The target was a transcriptional regulator.

Target sequence: MPSQKLSKLELTIMEALWTQGASSIREIHDAFPKRGRPAYTTVQTMVYRLEAKEMVRRAKKISNAHIFEATITREAAERRLIDDLLGLFGGRAQPVMAHLIETGKLTMGDIKEAEKILRGLGKKDENA

Starting binder sequence: DDELEDEFEYLFEVFGSSGGLLFALLIYFFNNDYFGDSPESIRKSARAASALERFYRRKEREGKLSLYNKFALLLVIEGLREIVRRAQ

Predicted starting complex, target first:
């Protein structure tokens, strides 16, 4: 794992890029919650740090603004992390799921909703 | 522990509606060495599991958990508890 430690601000930037696509610094800054939004220059610095970590790249320049995009999808990043987590359980998800069901943490209603989600995946991937 | 719950609240608010909560939690805990096997990682994992379970129960009582967010929180709680179980 070419481990990239991501701060909370860096995570928020990645979420903005995955949700809205390639974006200028202004557009990324606007995606932060208004309450507690960091300064524009702080976001700019963090985008450059993510670029140095190869988590984002410059896609193009429109007028005088660089447009940045994520270098990996959220799904790819999640997959690696989920695999690492599952490694704690011997690499298998089934024992974790069985435990959650047996302890009542997952209900029949949860299973029915999961079935609905699986049917939706046959149509189009959702950004969940 | 109040700081952990503040972090969880932020992650829930920013990532909870987009489907990114599992990713955010995993990055947070992996980046802070929670899933290691050192004595410090084990103590942190035990504290974090308790704090995250309290957060989970509060959100469940408030009716604020989608299936995805419920699964994300439960999976990460179990990962943290597995670190503690291995140490015993």
């Amino acid at each position: 794992m070419p481990s990239q430690k991501l701060s909370k601000l860096e995570l928020t930037i990645m979420e903005a890029l995955w949700t809205q696509g390639a974006s200028s610094i202004r557009e990324i800054h606007d995606a932060f919650p208004k309450r507690g939004r960091p300064a524009y220059t702080t976001v700019q610095t963090m985008v450059y740090r993510l670029e140095a970590k190869e988590m984002v790249r410059r896609a193009k320049k429109i007028s005088n603004a660089h447009i940045f995009e994520a270098t990996i999808t959220r799904e790819a990043a999640e997959r690696r992390l989920i695999d690492d987590l599952l490694g704690l359980f011997g690499g298998r998800a089934q024992p974790v799921m069985a435990h959650l069901i047996e302890t009542g943490k997952l209900t029949m209603g949860d299973i029915k909703e999961a079935e609905k989600i699986l049917r939706g995946l046959g149509k189009k991937d959702e950004n969940a | 522990d109040d700081e952990l719950e503040d972090e969880f609240e932020y992650l829930f608010e920013v990532f909870g509606s987009s489907g990114g909560l599992l990713f955010a939690l995993l990055i947070y805990f992996f980046n802070n060495d929670y899933f290691g096997d050192s004595p410090e990682s084990i103590r942190k994992s035990a504290r974090a599991a308790s704090a995250l379970e309290r957060f989970y129960r509060r959100k469940e009582r408030e009716g604020k958990l989608s299936l995805y967010n419920k699964f994300a929180l439960l999976l990460v709680i179990e990962g943290l508890r597995e670190i503690v179980r291995r140490a015993q």

All structures and binding outcomes here were computed, and none was measured.

## Candidate 1: L75V

The L75V variant, set against the starting design, was predicted to be an equivalent binder. Leucine and valine at this helix 4 position both touched target L85, so the shorter side chain apparently sufficed, although binder F35 lost contact with that residue. The starting design remained the running best.

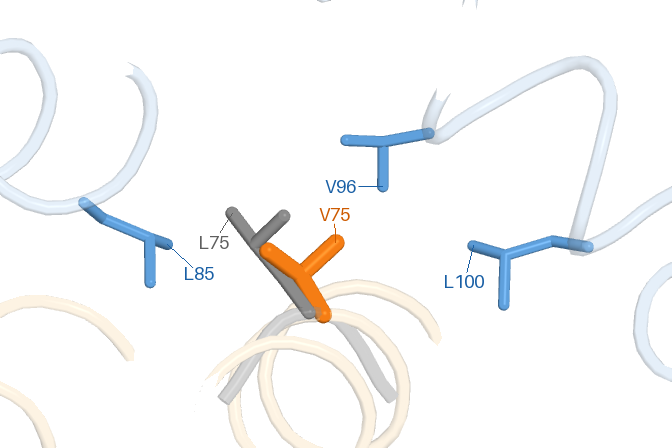
L75V beside target L85, V96 and L100, with the old side chain gray, the new one orange and target residues blue. These views use one predicted model apiece and draw its polar contacts as dashes; only those that persist from model to model count as bonds in the text.

## Candidate 2: Y10P and I27L

Together, Y10P and I27L were predicted to reduce affinity. Binder Y10 in helix 1 had rested against target K8 and hydrogen-bonded to T12, while binder I27 in helix 2 had met target L6, L11 and L81. The variant could not be placed reliably. Proline may have disturbed helix 1, but neither substitution could be blamed alone.

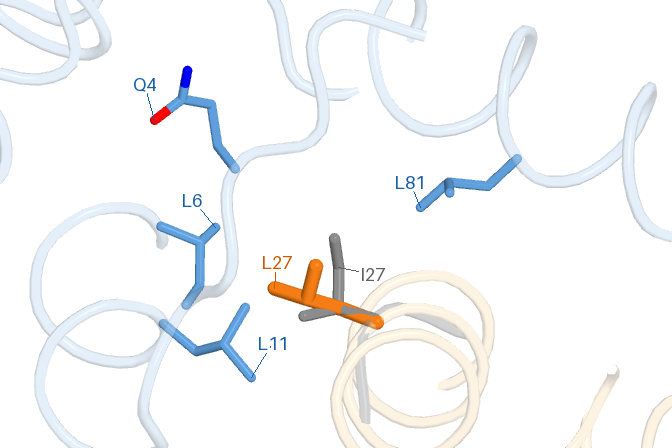
I27L near target Q4, L6, L11 and L81, with the variant laid onto the earlier pose.

## Candidate 3: R85L

There was reason to expect that R85L made binding neither stronger nor weaker. Neither side chain at this helix 4 position touched the target consistently, which probably explained the tolerance despite some contact changes elsewhere. It was not kept.

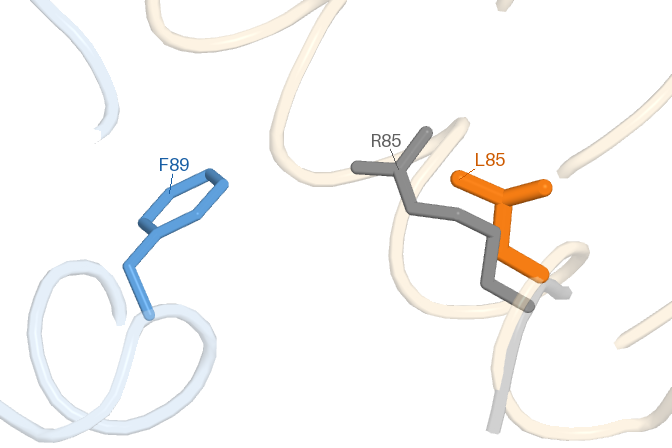
R85L near target F89.

## Candidate 4: Y10R

Y10R appeared to impair predicted binding severely. The binder's tyrosine had engaged target K8 and T12, whereas the arginine variant found no dependable binding position. Trading a flat ring for a flexible, positive side chain beside a lysine plausibly cost packing and added repulsion.

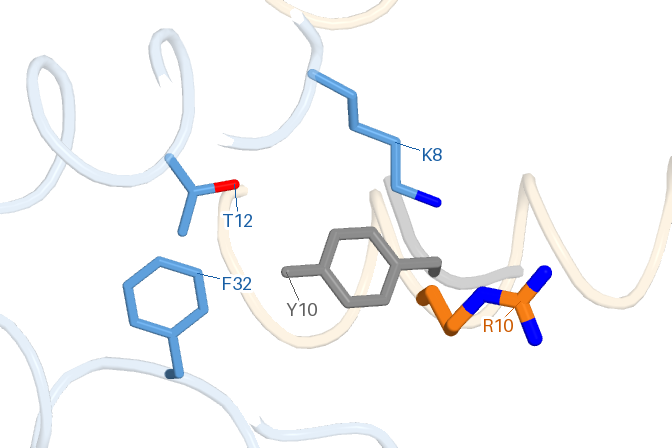
Y10R near target K8, T12 and F32.

## Candidate 5: F15W

In this model, F15W appeared to leave the binder worse at binding. Tryptophan in helix 1 kept the phenylalanine's contacts with target L11 and E15, and binder E78 gained contact with target F89. The contacts did not explain the decline, though the larger ring may have fitted less comfortably.

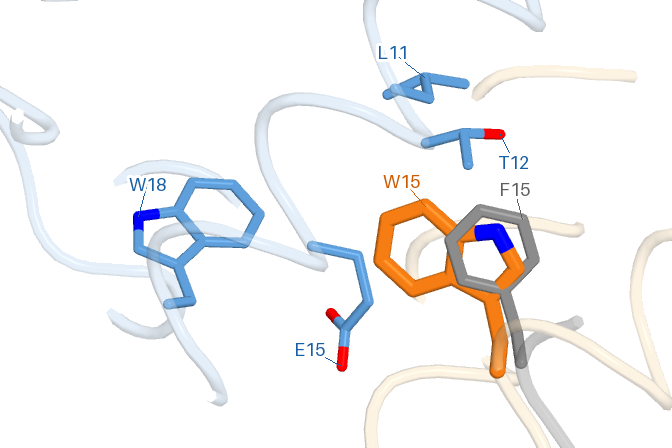
F15W near target L11, T12, E15 and W18.

## Candidate 6: G79I

Next to the running best, the G79I variant was predicted to bind worse. Binder G79 in helix 4 had only grazed target L85, L88 and F89, and with isoleucine the binder's placement became uncertain. Although these neighbours were hydrophobic, there may have been too little room for a bulky side chain.

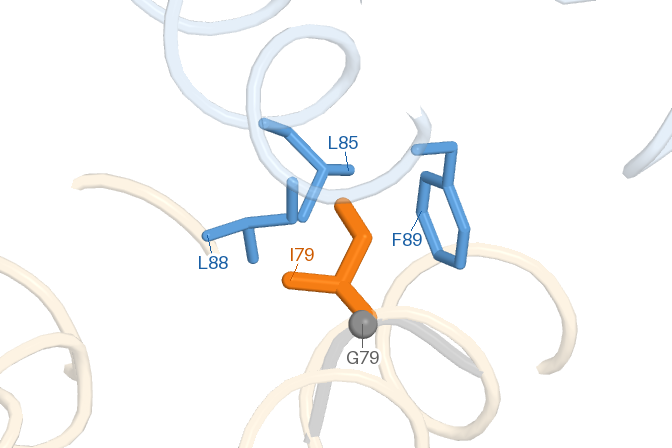
G79I near target L85, L88 and F89, with the variant laid onto the earlier pose.

## Candidate 7: I27V

The I27V variant, set against the running best, was a stronger binder in the prediction. Valine stayed against target L6 and L11 but no longer reached L81, and binder N31 lost its packing with target K5. These losses did not explain the gain, though a smaller hydrophobic group may have let helix 2 settle better. I27V was carried forward.

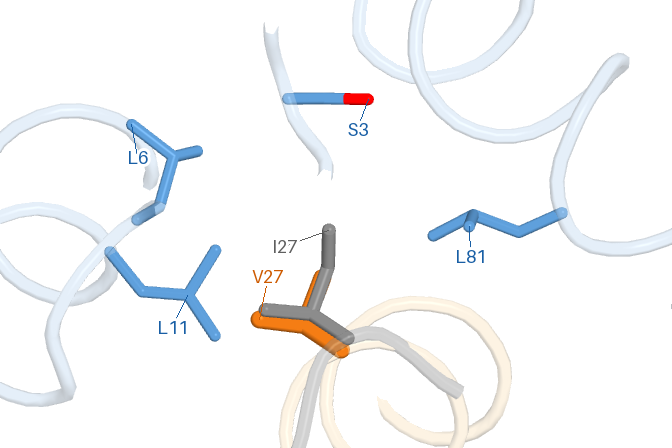
I27V near target S3, L6, L11 and L81.

## Candidate 8: F15D

F15D was classed as reducing predicted affinity. Aspartate gave up the ring's packing against target L11 and E15, and its charge probably repelled that glutamate. Helix 1 loosened too: binder Y10 lost its hydrogen bond to target T12, and binder Y10 and V14 both parted from target P33.

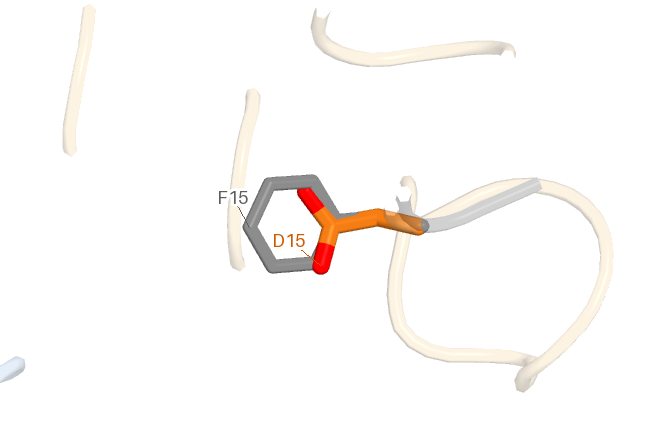
F15D, with the old binder laid onto the new pose and no target residue close enough to draw.

## Candidate 9: S18N

S18N was expected to make binding neither stronger nor weaker. In the loop after binder helix 1, asparagine hydrogen-bonded to target E15 as serine had, suggesting that either small donor served. Added packing by binder V14 and N31 brought no clear benefit, and serine stayed.

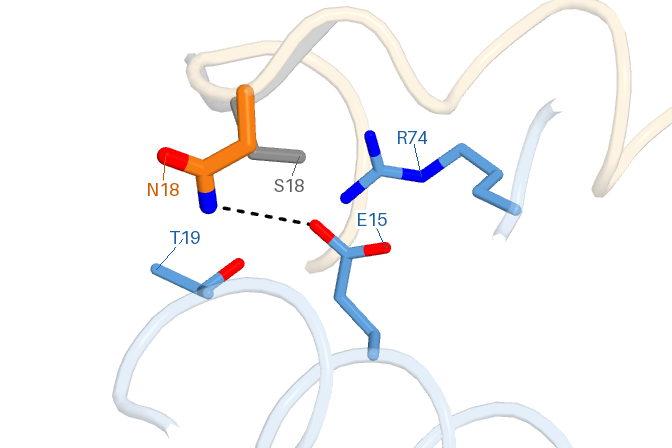
S18N near target E15, T19 and R74.

## Candidate 10: E78N

E78N appeared to impair modelled binding. Binder E78 in helix 4 had lain against target F89, V96, H99 and L100 and hydrogen-bonded to H99. Asparagine retained only the F89 contact, suggesting that glutamate's reach, and perhaps its charge, mattered here.

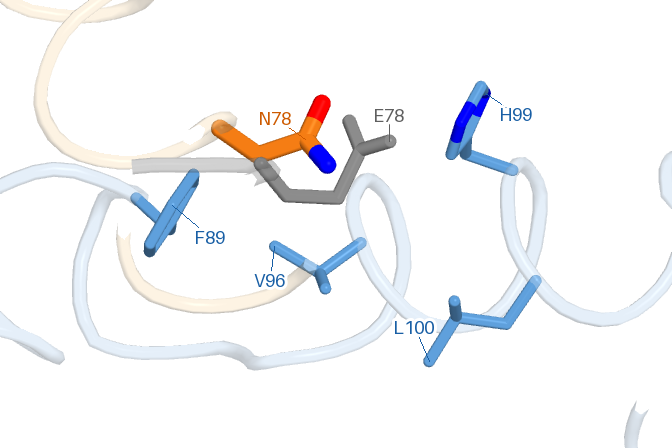
E78N near target F89, V96, H99 and L100.

## Candidate 11: F23R and G79L

In this model, F23R with G79L left the binder far worse at binding. Binder F23 in helix 2 had nestled among target L11, W18, R74, A77, E78 and L81, and the variant had no reliable docking position. Arginine may have buried a charge in that largely nonpolar pocket, and leucine may have crowded target L85, L88 and F89. Their effects were not separated.

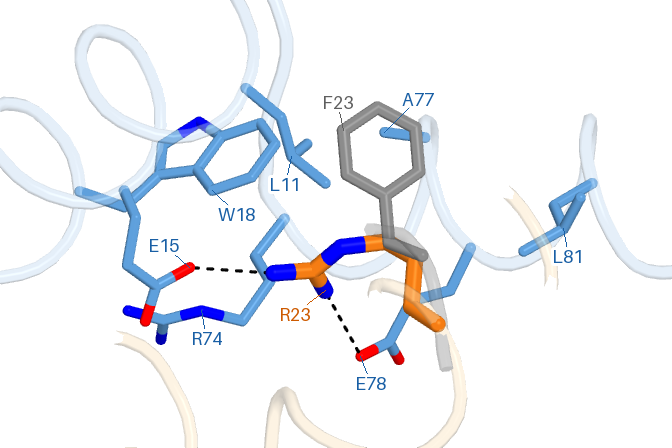
F23R near target L11, E15, W18, R74, A77, E78 and L81.

## Candidate 12: G79R

Next to the running best, the G79R variant bound worse in the prediction. Arginine made fuller contact with target L85 and L88 than glycine had, but binder F35 lost both, and binder E78 lost target L100. As with isoleucine, bulk here seemed to obstruct the surrounding interface.

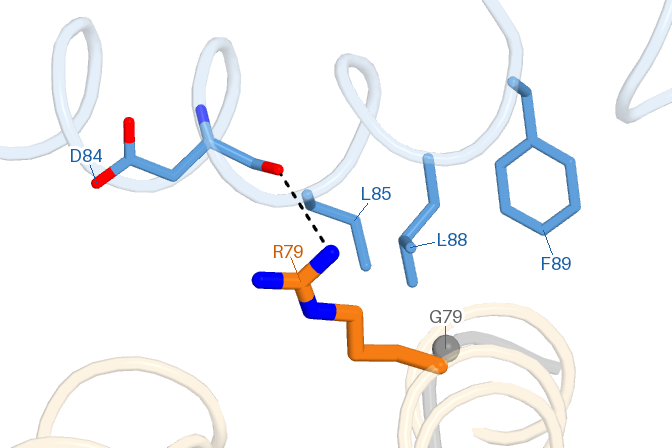
G79R near target D84, L85, L88 and F89.

## Candidate 13: F15H

The F15H variant, set against the running best, was computed to be a stronger binder. Histidine preserved the packing against target L11 and E15 and added a hydrogen bond to E15, while binder V14 gained contact with target T12 and E15. A compact, polar ring seemed to suit this mixed surface better than bulky tryptophan or acidic aspartate. F15H joined I27V in the running best.

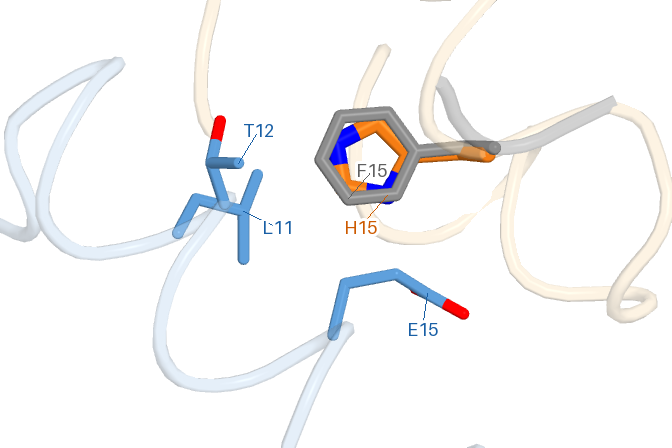
F15H near target L11, T12 and E15.

## Candidate 14: Y10V

The prediction for Y10V was a large loss of affinity. Binder Y10 had spanned target K8 and P33 and hydrogen-bonded to T12, whereas valine merely brushed K8. Binder E13 and V14 also lost contacts, and gains on helix 2 did not compensate. Like Y10R, this suggested a need for tyrosine's ring and hydroxyl.

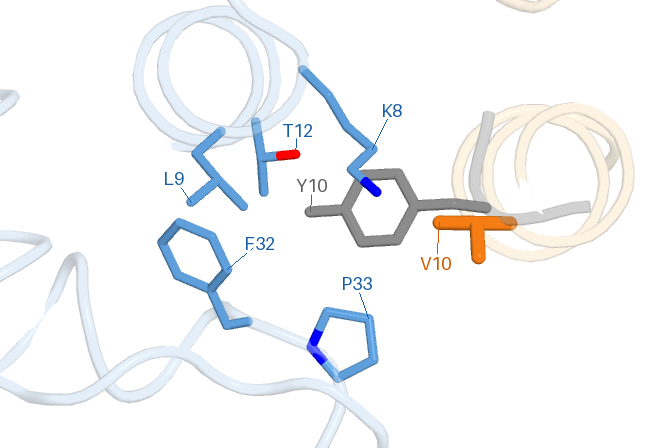
Y10V near target K8, L9, T12, F32 and P33.

## Candidate 15: Y68R and F71I

There was reason to expect that Y68R with F71I left binding about the same. On binder helix 4, position 68 had no lasting target contact before or after, and I71 only skimmed target L106, against which binder F71 had rested. That ring contact therefore seemed dispensable. The pair was not adopted.

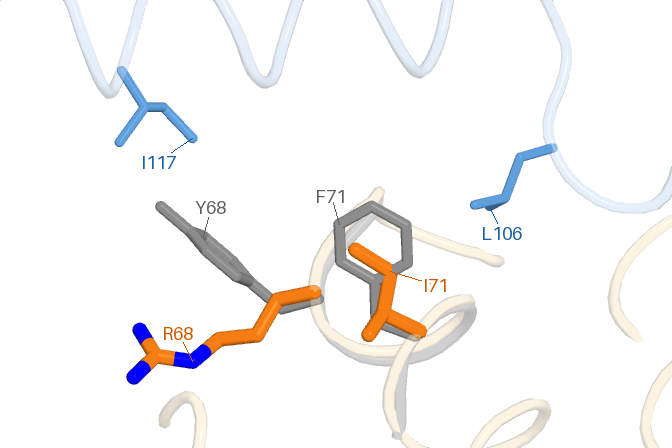
F71I and Y68R near target L106 and I117.

## Candidate 16: S18Q and L26D

S18Q with L26D appeared to impair predicted binding greatly. Binder S18 had hydrogen-bonded to target E15, and binder L26 in helix 2 had sat against target L81, I82 and L85. No trustworthy arrangement emerged for the variant. A charge in that hydrophobic patch was the likelier cause, but glutamine could have contributed.

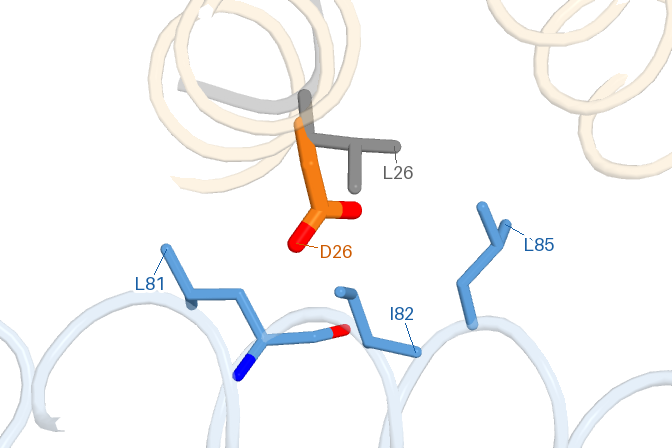
L26D near target L81, I82 and L85.

## Candidate 17: E7W and K70Q

In this model, E7W with K70Q appeared to leave the binder much worse at binding. Tryptophan in helix 1 lost the glutamate's packing and salt bridge with target K8. Glutamine in helix 4 kept the lysine's hydrogen bond to the backbone of target K105 but lost its packing and salt bridge with D110. Charge pairing probably mattered, though each site's share was unknown.

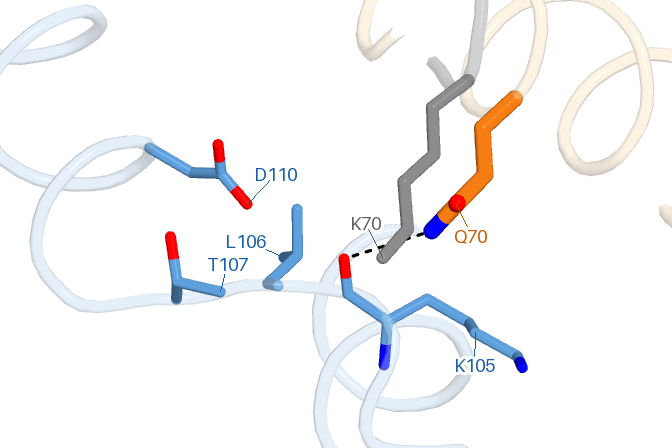
K70Q near target K105, L106, T107 and D110.

## Candidate 18: L11Y and F71I

Next to the running best, the variant with L11Y and F71I was predicted to bind better. Binder L11 in helix 1 had made no stable target contact, whereas tyrosine reached target K8. Binder position 71 exchanged target L106 for E113, A114 and I117. Binder V27, L74 and L75 gained contacts, while binder F30, F35 and L67 lost some. F71I had been neutral alongside Y68R, hinting at a role for the new tyrosine, but the isoleucine packed differently here and neither substitution was tested alone. Both were kept.

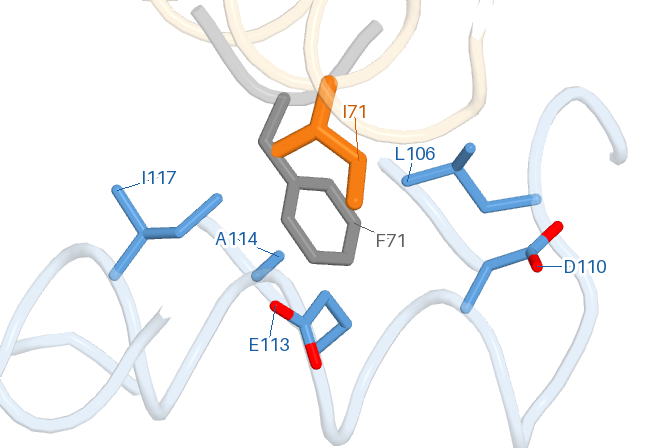
F71I near target L106, D110, E113, A114 and I117.

## The resulting design

The best design overall carried L11Y, F15H, I27V and F71I. It was predicted to bind far better than the starting design, with a confidently modelled interface.

Final binder sequence: DDELEDEFEYYFEVHGSSGGLLFALLVYFFNNDYFGDSPESIRKSARAASALERFYRRKEREGKLSLYNKIALLLVIEGLREIVRRAQ

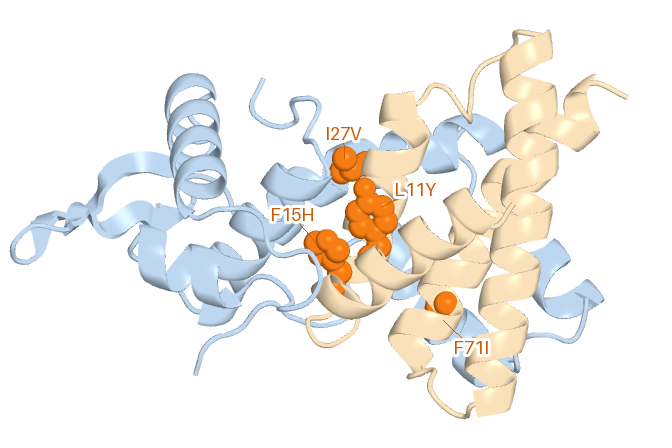
The final complex, with the target pale blue, the binder pale orange and side chains that differ from the start as orange spheres.

## What the predictions favored

On binder helix 1, the predictions favored tyrosine at 10, against target K8, T12 and P33, and histidine at 15, against target L11 and E15. Serine or asparagine at binder 18 could also bond to that glutamate. Helix 2 supplied the hydrophobic core, with binder F23, L26 and the small V27 covering the patch around target L6, L11, W18, L81, I82 and L85.

On helix 4, they favored glutamate at binder 78, reaching target H99, and glycine at binder 79. Binder E7 and K70 were supported only as a pair, as were Y11 and I71. In the final design, binder E7 kept its salt bridge to target K8, while binder K70 held the backbone of target K105 without bridging to D110.

The predictions argued against replacing binder Y10, placing tryptophan or aspartate at 15, shortening 78 to asparagine or adding bulk at 79. On the less direct evidence of paired substitutions, they also favored keeping charge out of binder positions 23 and 26.